# Substitutions in a minibinder against a Nocardia PPOX class F420-dependent oxidoreductase

The target was a PPOX class F420-dependent oxidoreductase from Nocardia.

Target sequence: MMIPTPGGCAGRSSVVTVVVGCPPDREGLMAQQERRSVRIARATYRLTDLIRDRRAFDVADYPPTGRDFAGFGSTRQCLLITFRRSGAAMPSPMNFGIADGKIYMRTELGSAKVRRLRADPRVVLVPCDFRGKPKGAAVAALGRLLSEAEAAAADAVIAANWSAPMRMVERGLERASEQLDMPLAYLEFTPA

Starting binder sequence: MNLEKYSSEELAKMLFKRIAEGKDDKLTRDIADRLIEIVETGKGMDKEVAEKTLMFLYENNPID

Predicted structure:
Amino acid sequence: MMIPTPGGCAGRSSVVTVVVGCPPDREGLMAQQERRSVRIARATYRLTDLIRDRRAFDVADYPPTGRDFAGFGSTRQCLLITFRRSGAAMPSPMNFGIADGKIYMRTELGSAKVRRLRADPRVVLVPCDFRGKPKGAAVAALGRLLSEAEAAAADAVIAANWSAPMRMVERGLERASEQLDMPLAYLEFTPA
Amino acid sequence: MNLEKYSSEELAKMLFKRIAEGKDDKLTRDIADRLIEIVETGKGMDKEVAEKTLMFLYENNPID
């Protein structure tokens, strides 16, 4: 016996309608996407925590002694050290590029590091290896979120830190990573 | 599983798929560990691909 749904999902008469291929409403789709997004974020965080060298945290507490980014040319990564409201230092190993004495980075727009930067643009940058092991003098800097119009130029500066053949491979990696679907922010850092 | 037979590009595709499925199980961590090993011991393009793959994780880390 079919249970009709007056005022409910129309167009499915003749069968138990509650069964039915009624698509999720907009709120259900948003909740499902949020749960998937949380699982992806957690998996990503646990993997980055696995990769990060413990020494990334040692440098976070030392005064910066560097005056410019001249010492950053020998590494592909640097630590971006942002600060919580409490003053706690949060180190993130980041790809970067250098142009005109400034550092450029990209990262997920909704990330905690971007929120910290919006709240306090004062950061410390440290040359590091891919795991965040410090490799040079720290530099105090001021960070700025770039406009959409500035993003393509910044992306090119970041890409230039990698070998020319990497462009084709990077396109494949970006395609493979599209399932993660995280909007990006581009950041500019100036020595302070 | 024997991860030594895969290129960094193949490992990256496997890793991103597993992350997209919300997996952080042993196999997912083993893939990341293999990529770390390739960065530490490898050369040329395969090393660069492994390094870039691991950095994609930092770029796409909303918690950090």

All structures described here, and every gain, loss or lack of change, were estimated by computation rather than measured.

(1) The binder substitution M55G had a positive predicted effect relative to the starting design. In helix 3, Met55 had rested against target Gln77, Asn95 and Phe130, whereas glycine only grazed Asn95. Binder Glu59 gained a hydrogen bond to target Asn95, so removing the side chain may have let the helix settle more favorably. This candidate became the current lead.

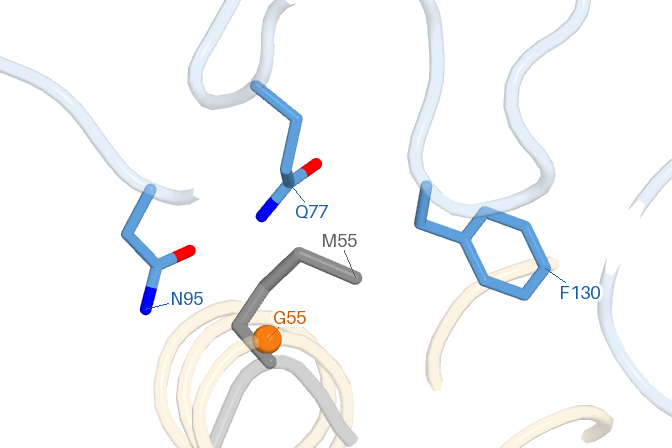
M55G beside target Gln77, Asn95 and Phe130, with the old side chain in gray, the new residue in orange and target residues in blue. Each close-up shows one of several predicted models, with close polar atoms joined by dashes; a bond that most other predictions lack is treated as absent in the text.

(2) R29K, in helix 2, was predicted to be neutral against the current lead. Lysine kept the contact with target Leu50 and avoided arginine's close approach to the like charge of target Arg46. That repulsion apparently cost little, and Arg29 stayed in the binder.

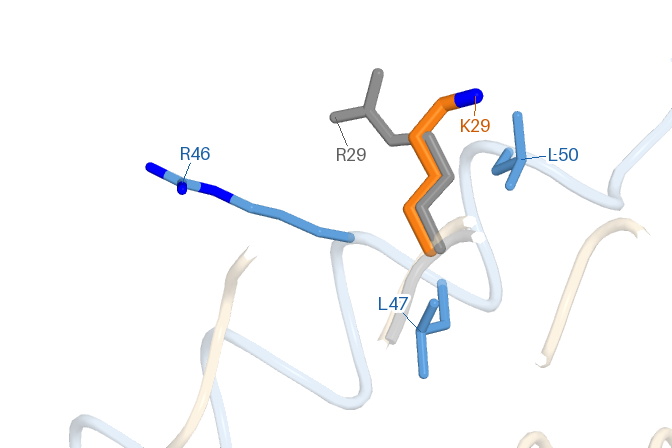
R29K with target Arg46, Leu47 and Leu50.

(3) For N60R, at the end of helix 3, the predicted effect was positive. Asparagine had touched target Leu180 and Met182. Arginine kept both, reached target Leu184 and hydrogen-bonded to the side chain and backbone of target Ser177. Its long aliphatic stem and polar tip plausibly suited this mixed surface, despite the nearby charge of target Arg106. N60R joined M55G in the current lead.

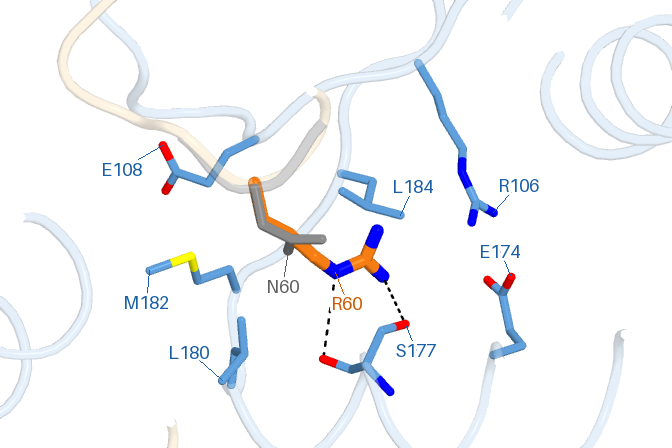
N60R with target Arg106, Ser177, Leu180, Met182 and Leu184.

(4) E59H, in helix 3, had a strongly negative predicted effect. Histidine preserved the backbone hydrogen bonds to target Thr107 and Glu108, but lost glutamate's salt bridge with target Arg106 and its hydrogen bond to target Asn95. A largely uncharged ring was probably a poor replacement for a carboxylate beside this arginine. The substitution was dropped.

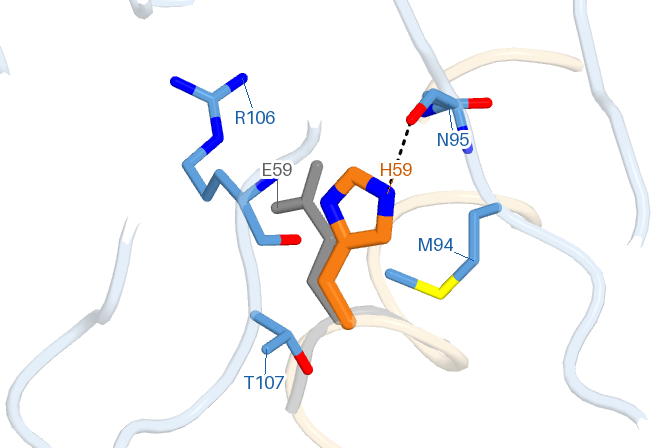
E59H with target Asn95, Arg106 and Thr107.

(5) The predicted effect of V49I, in helix 3, was neutral. Isoleucine retained valine's contacts with target Met166 and Leu173 and added Val169, while binder Lys52 lost its packing against target Glu170. This hydrophobic patch seemed to accept either branched side chain, and the current lead was unchanged.

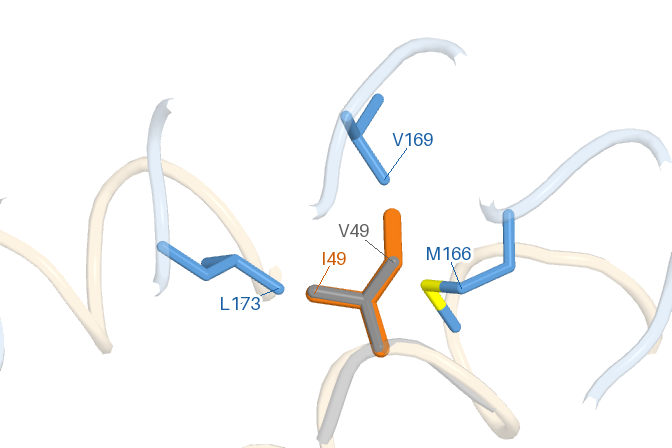
V49I with target Met166, Val169 and Leu173.

(6) Together, E51Q and E59F in helix 3 gave a strongly negative predicted effect. Binder Gln51 still touched target Arg76, and binder Phe59 lay against target Arg106 and Thr107, but the salt bridges to both arginines were gone, as was the hydrogen bond to target Asn95. Neither substitution was tested alone, although candidate 4 suggested that losing Glu59 could explain much of the decline. Both were discarded.

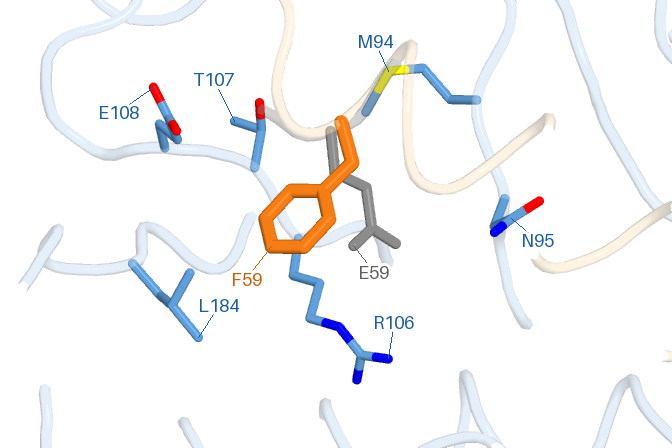
E59F with target Asn95, Arg106, Thr107 and Glu108.

(7) A20L in helix 1, combined with D64R at the C-terminus, had a negative predicted effect. Binder Leu20 exchanged alanine's contact with target Gln179 for Ile40, Leu180 and Met182. Binder Arg64 reached target Tyr45 and Phe57, but placed a positive charge near target Arg52, where aspartate had formed a salt bridge. The charge reversal was a plausible cause, though it could not be separated from the change in helix 1. Neither was kept.

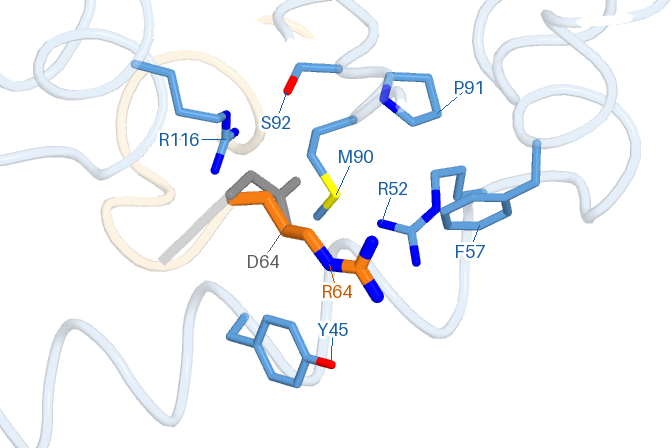
D64R with target Tyr45, Arg52, Phe57, Ser92 and Arg116.

(8) With L54R, in helix 3, the predicted effect was strongly negative. Arginine kept leucine's contacts with target Ile51 and Phe130 and hydrogen-bonded to the Phe130 backbone, while binder Tyr58 lost its own bond to that backbone. The likely cost was confining a charge between nonpolar side chains, away from water. The current lead retained Leu54.

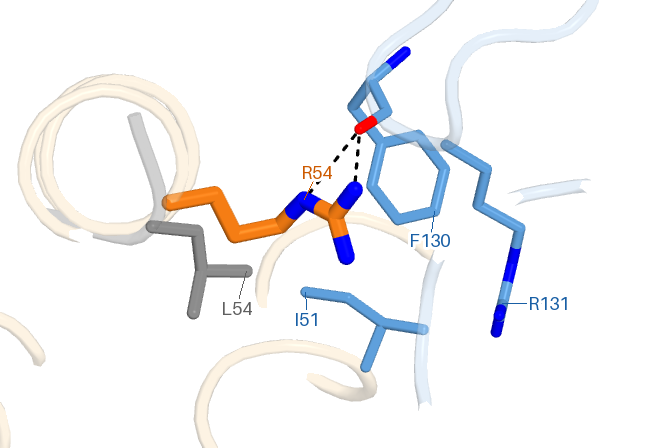
L54R with target Ile51, Phe130 and Arg131.

(9) G22A, in the loop after helix 1, gave a neutral prediction. The added methyl group turned a glancing contact with target Arg39 into a fuller one, while binder Phe16 and Ile19 lost contacts with target Leu180 and Ile40, respectively. These changes may have offset each other, and the substitution was not adopted.

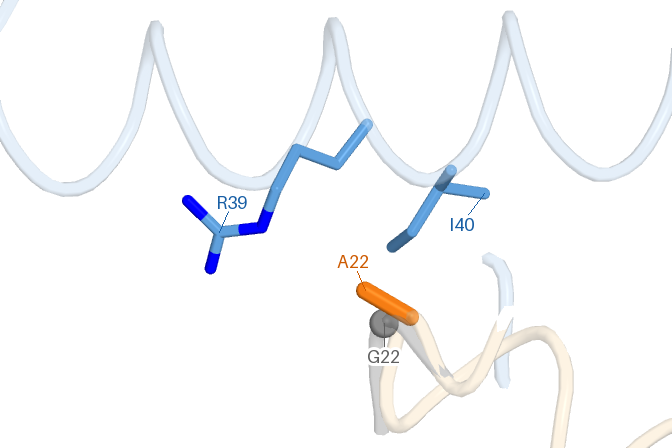
G22A with target Arg39 and Ile40.

(10) E51K, in helix 3, produced a negative predicted effect. Lysine stayed against target Trp162 and its backbone hydrogen-bonded to target Gln77, but the salt bridge with target Arg76 disappeared. Binder Glu48 also lost packing against Arg76 and Trp162. A positive charge was probably unwelcome near this arginine, and the candidate was set aside.

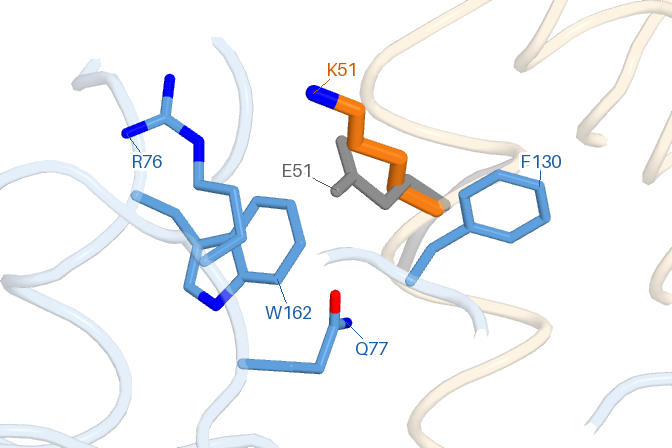
E51K with target Arg76, Gln77 and Trp162.

(11) Y58T, in helix 3, was neutral in its predicted effect. Tyrosine had contacted target Thr48, Ile51 and Pro93 and hydrogen-bonded to the backbone of target Phe130. The smaller threonine kept Thr48 and bonded to the Pro93 backbone instead, which may have compensated for the missing ring. The substitution was not carried forward.

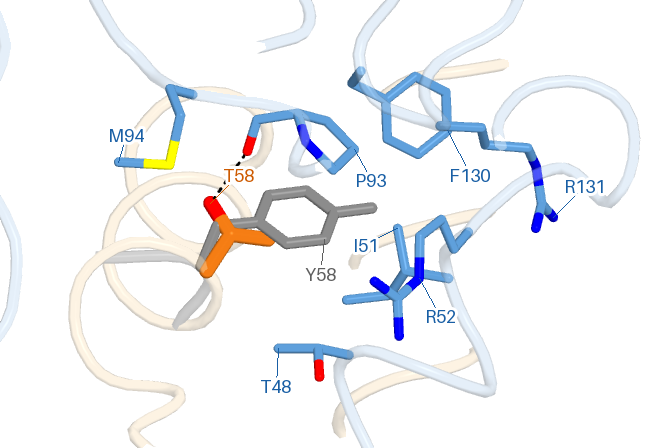
Y58T with target Thr48, Ile51, Pro93 and Phe130.

(12) For D33I, in helix 2, the prediction was essentially unchanged. Isoleucine sat against target Leu50, which aspartate had scarcely reached. The nonpolar pairing was chemically reasonable but brought no evident advantage, so the current lead stood.

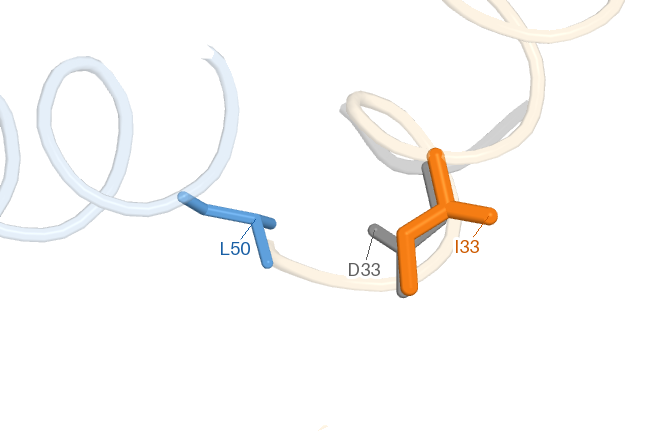
D33I with target Leu50.

(13) The helix 3 pair T53I and L54V had a neutral predicted effect. Binder Ile53 made fuller contact with target Leu173 than threonine had, and binder Val54 kept leucine's partners, target Ile51 and Phe130. Read alongside candidate 8, this suggested that nonpolar character mattered more than exact size at position 54, though the two substitutions could have offset each other. Neither was retained.

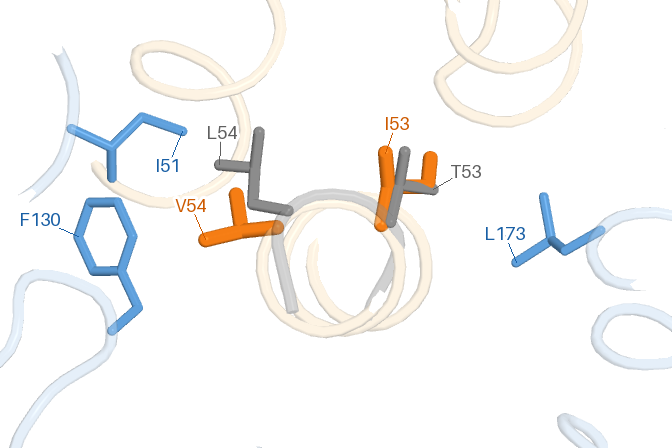
T53I and L54V with target Ile51, Phe130 and Leu173.

(14) G22N had no appreciable predicted effect. Like alanine, asparagine lay against target Arg39, which glycine had only brushed. Extra contact from this loop position again seemed to count for little, and the binder kept Gly22.

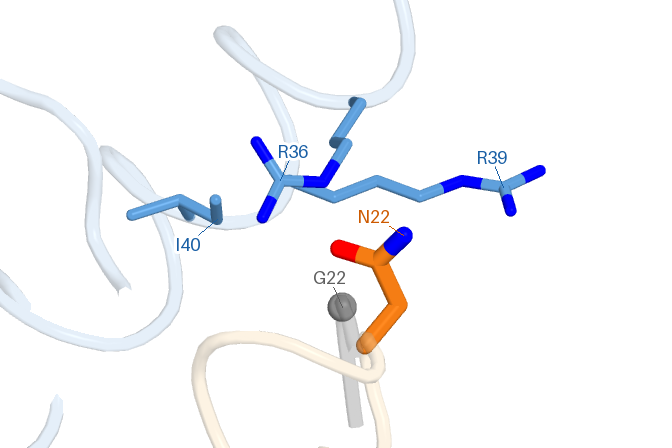
G22N with target Arg36, Arg39 and Ile40.

(15) The predicted effect of E51G was neutral. Glycine gave up the salt bridge with target Arg76 and the contact with target Trp162, making only a backbone hydrogen bond to target Gln77. In helix 2, binder Ile36 and Glu40 shifted their packing from target Phe130 to Arg131. The salt bridge thus appeared dispensable, and the penalty for E51K more likely came from lysine's charge or bulk. The current lead was kept.

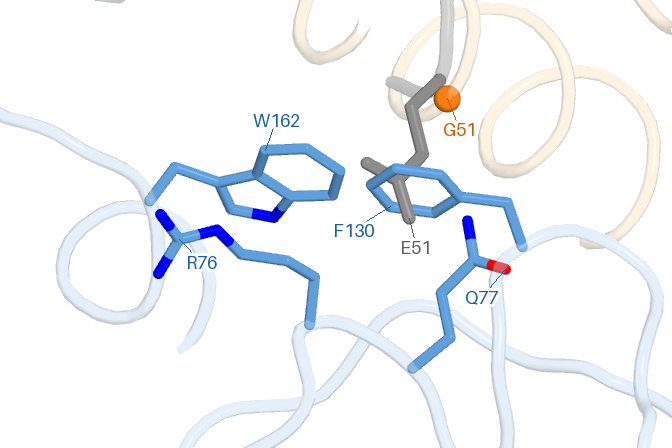
E51G with target Arg76, Gln77, Phe130 and Trp162.

(16) D33K in helix 2 and Y58F in helix 3 together had a positive predicted effect. Binder Lys33 lay against target Leu50, which aspartate had hardly touched. Lacking the hydroxyl, binder Phe58 lost the hydrogen bond to target Phe130, but it kept target Thr48, Ile51 and Pro93, added Arg52 and made a backbone hydrogen bond to target Lys113. Improved packing at either site could have contributed, and neither substitution was isolated. Both were carried forward.

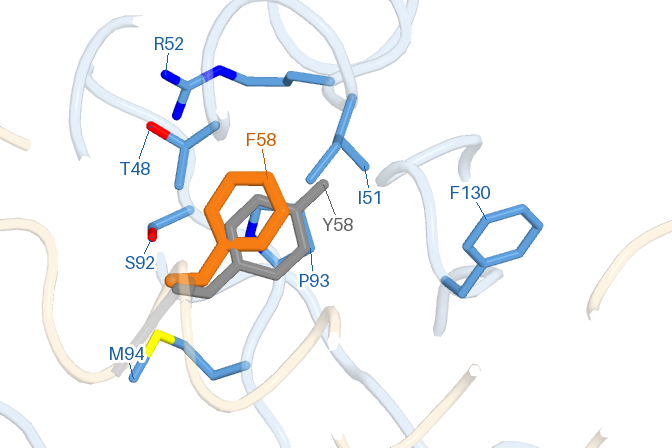
Y58F with target Thr48, Ile51, Arg52, Pro93 and Phe130.

Candidate 16 was the best design overall. It carried D33K, M55G, Y58F and N60R, whose combined predicted effect relative to the start was strongly positive, and its interface was modelled with confidence.

Final binder sequence: MNLEKYSSEELAKMLFKRIAEGKDDKLTRDIAKRLIEIVETGKGMDKEVAEKTLGFLFERNPID

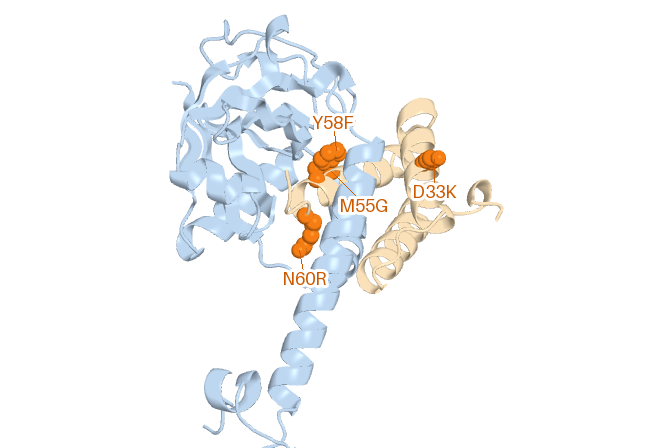
The whole final complex, with the target in pale blue, the binder in pale orange and the side chains that differ from the start as orange spheres.

The predictions favored an interface carried mainly by binder helix 3. They called for glutamate at position 59, facing target Arg106 and Asn95, and a nonpolar side chain at 54, against target Ile51 and Phe130. Glycine was preferred to methionine at 55, and arginine to asparagine at 60, where it reached target Ser177 and the neighboring leucines. Binder Lys33 and Phe58 were favored as a pair. Binder Phe16, Ile19 and Ile36 supplied further packing and Asp24, Glu40, Glu48 and Lys52 formed salt bridges, but none of these was varied.

The predictions disfavored replacing binder Glu59 with a ring and placing a positive charge at 51 or 54. The same may apply at 64, near target Arg52, although arginine there was tested only alongside A20L. The substitutions tried at binder positions 22, 29 and 49 made little difference, so an added contact alone was no assurance of stronger predicted binding.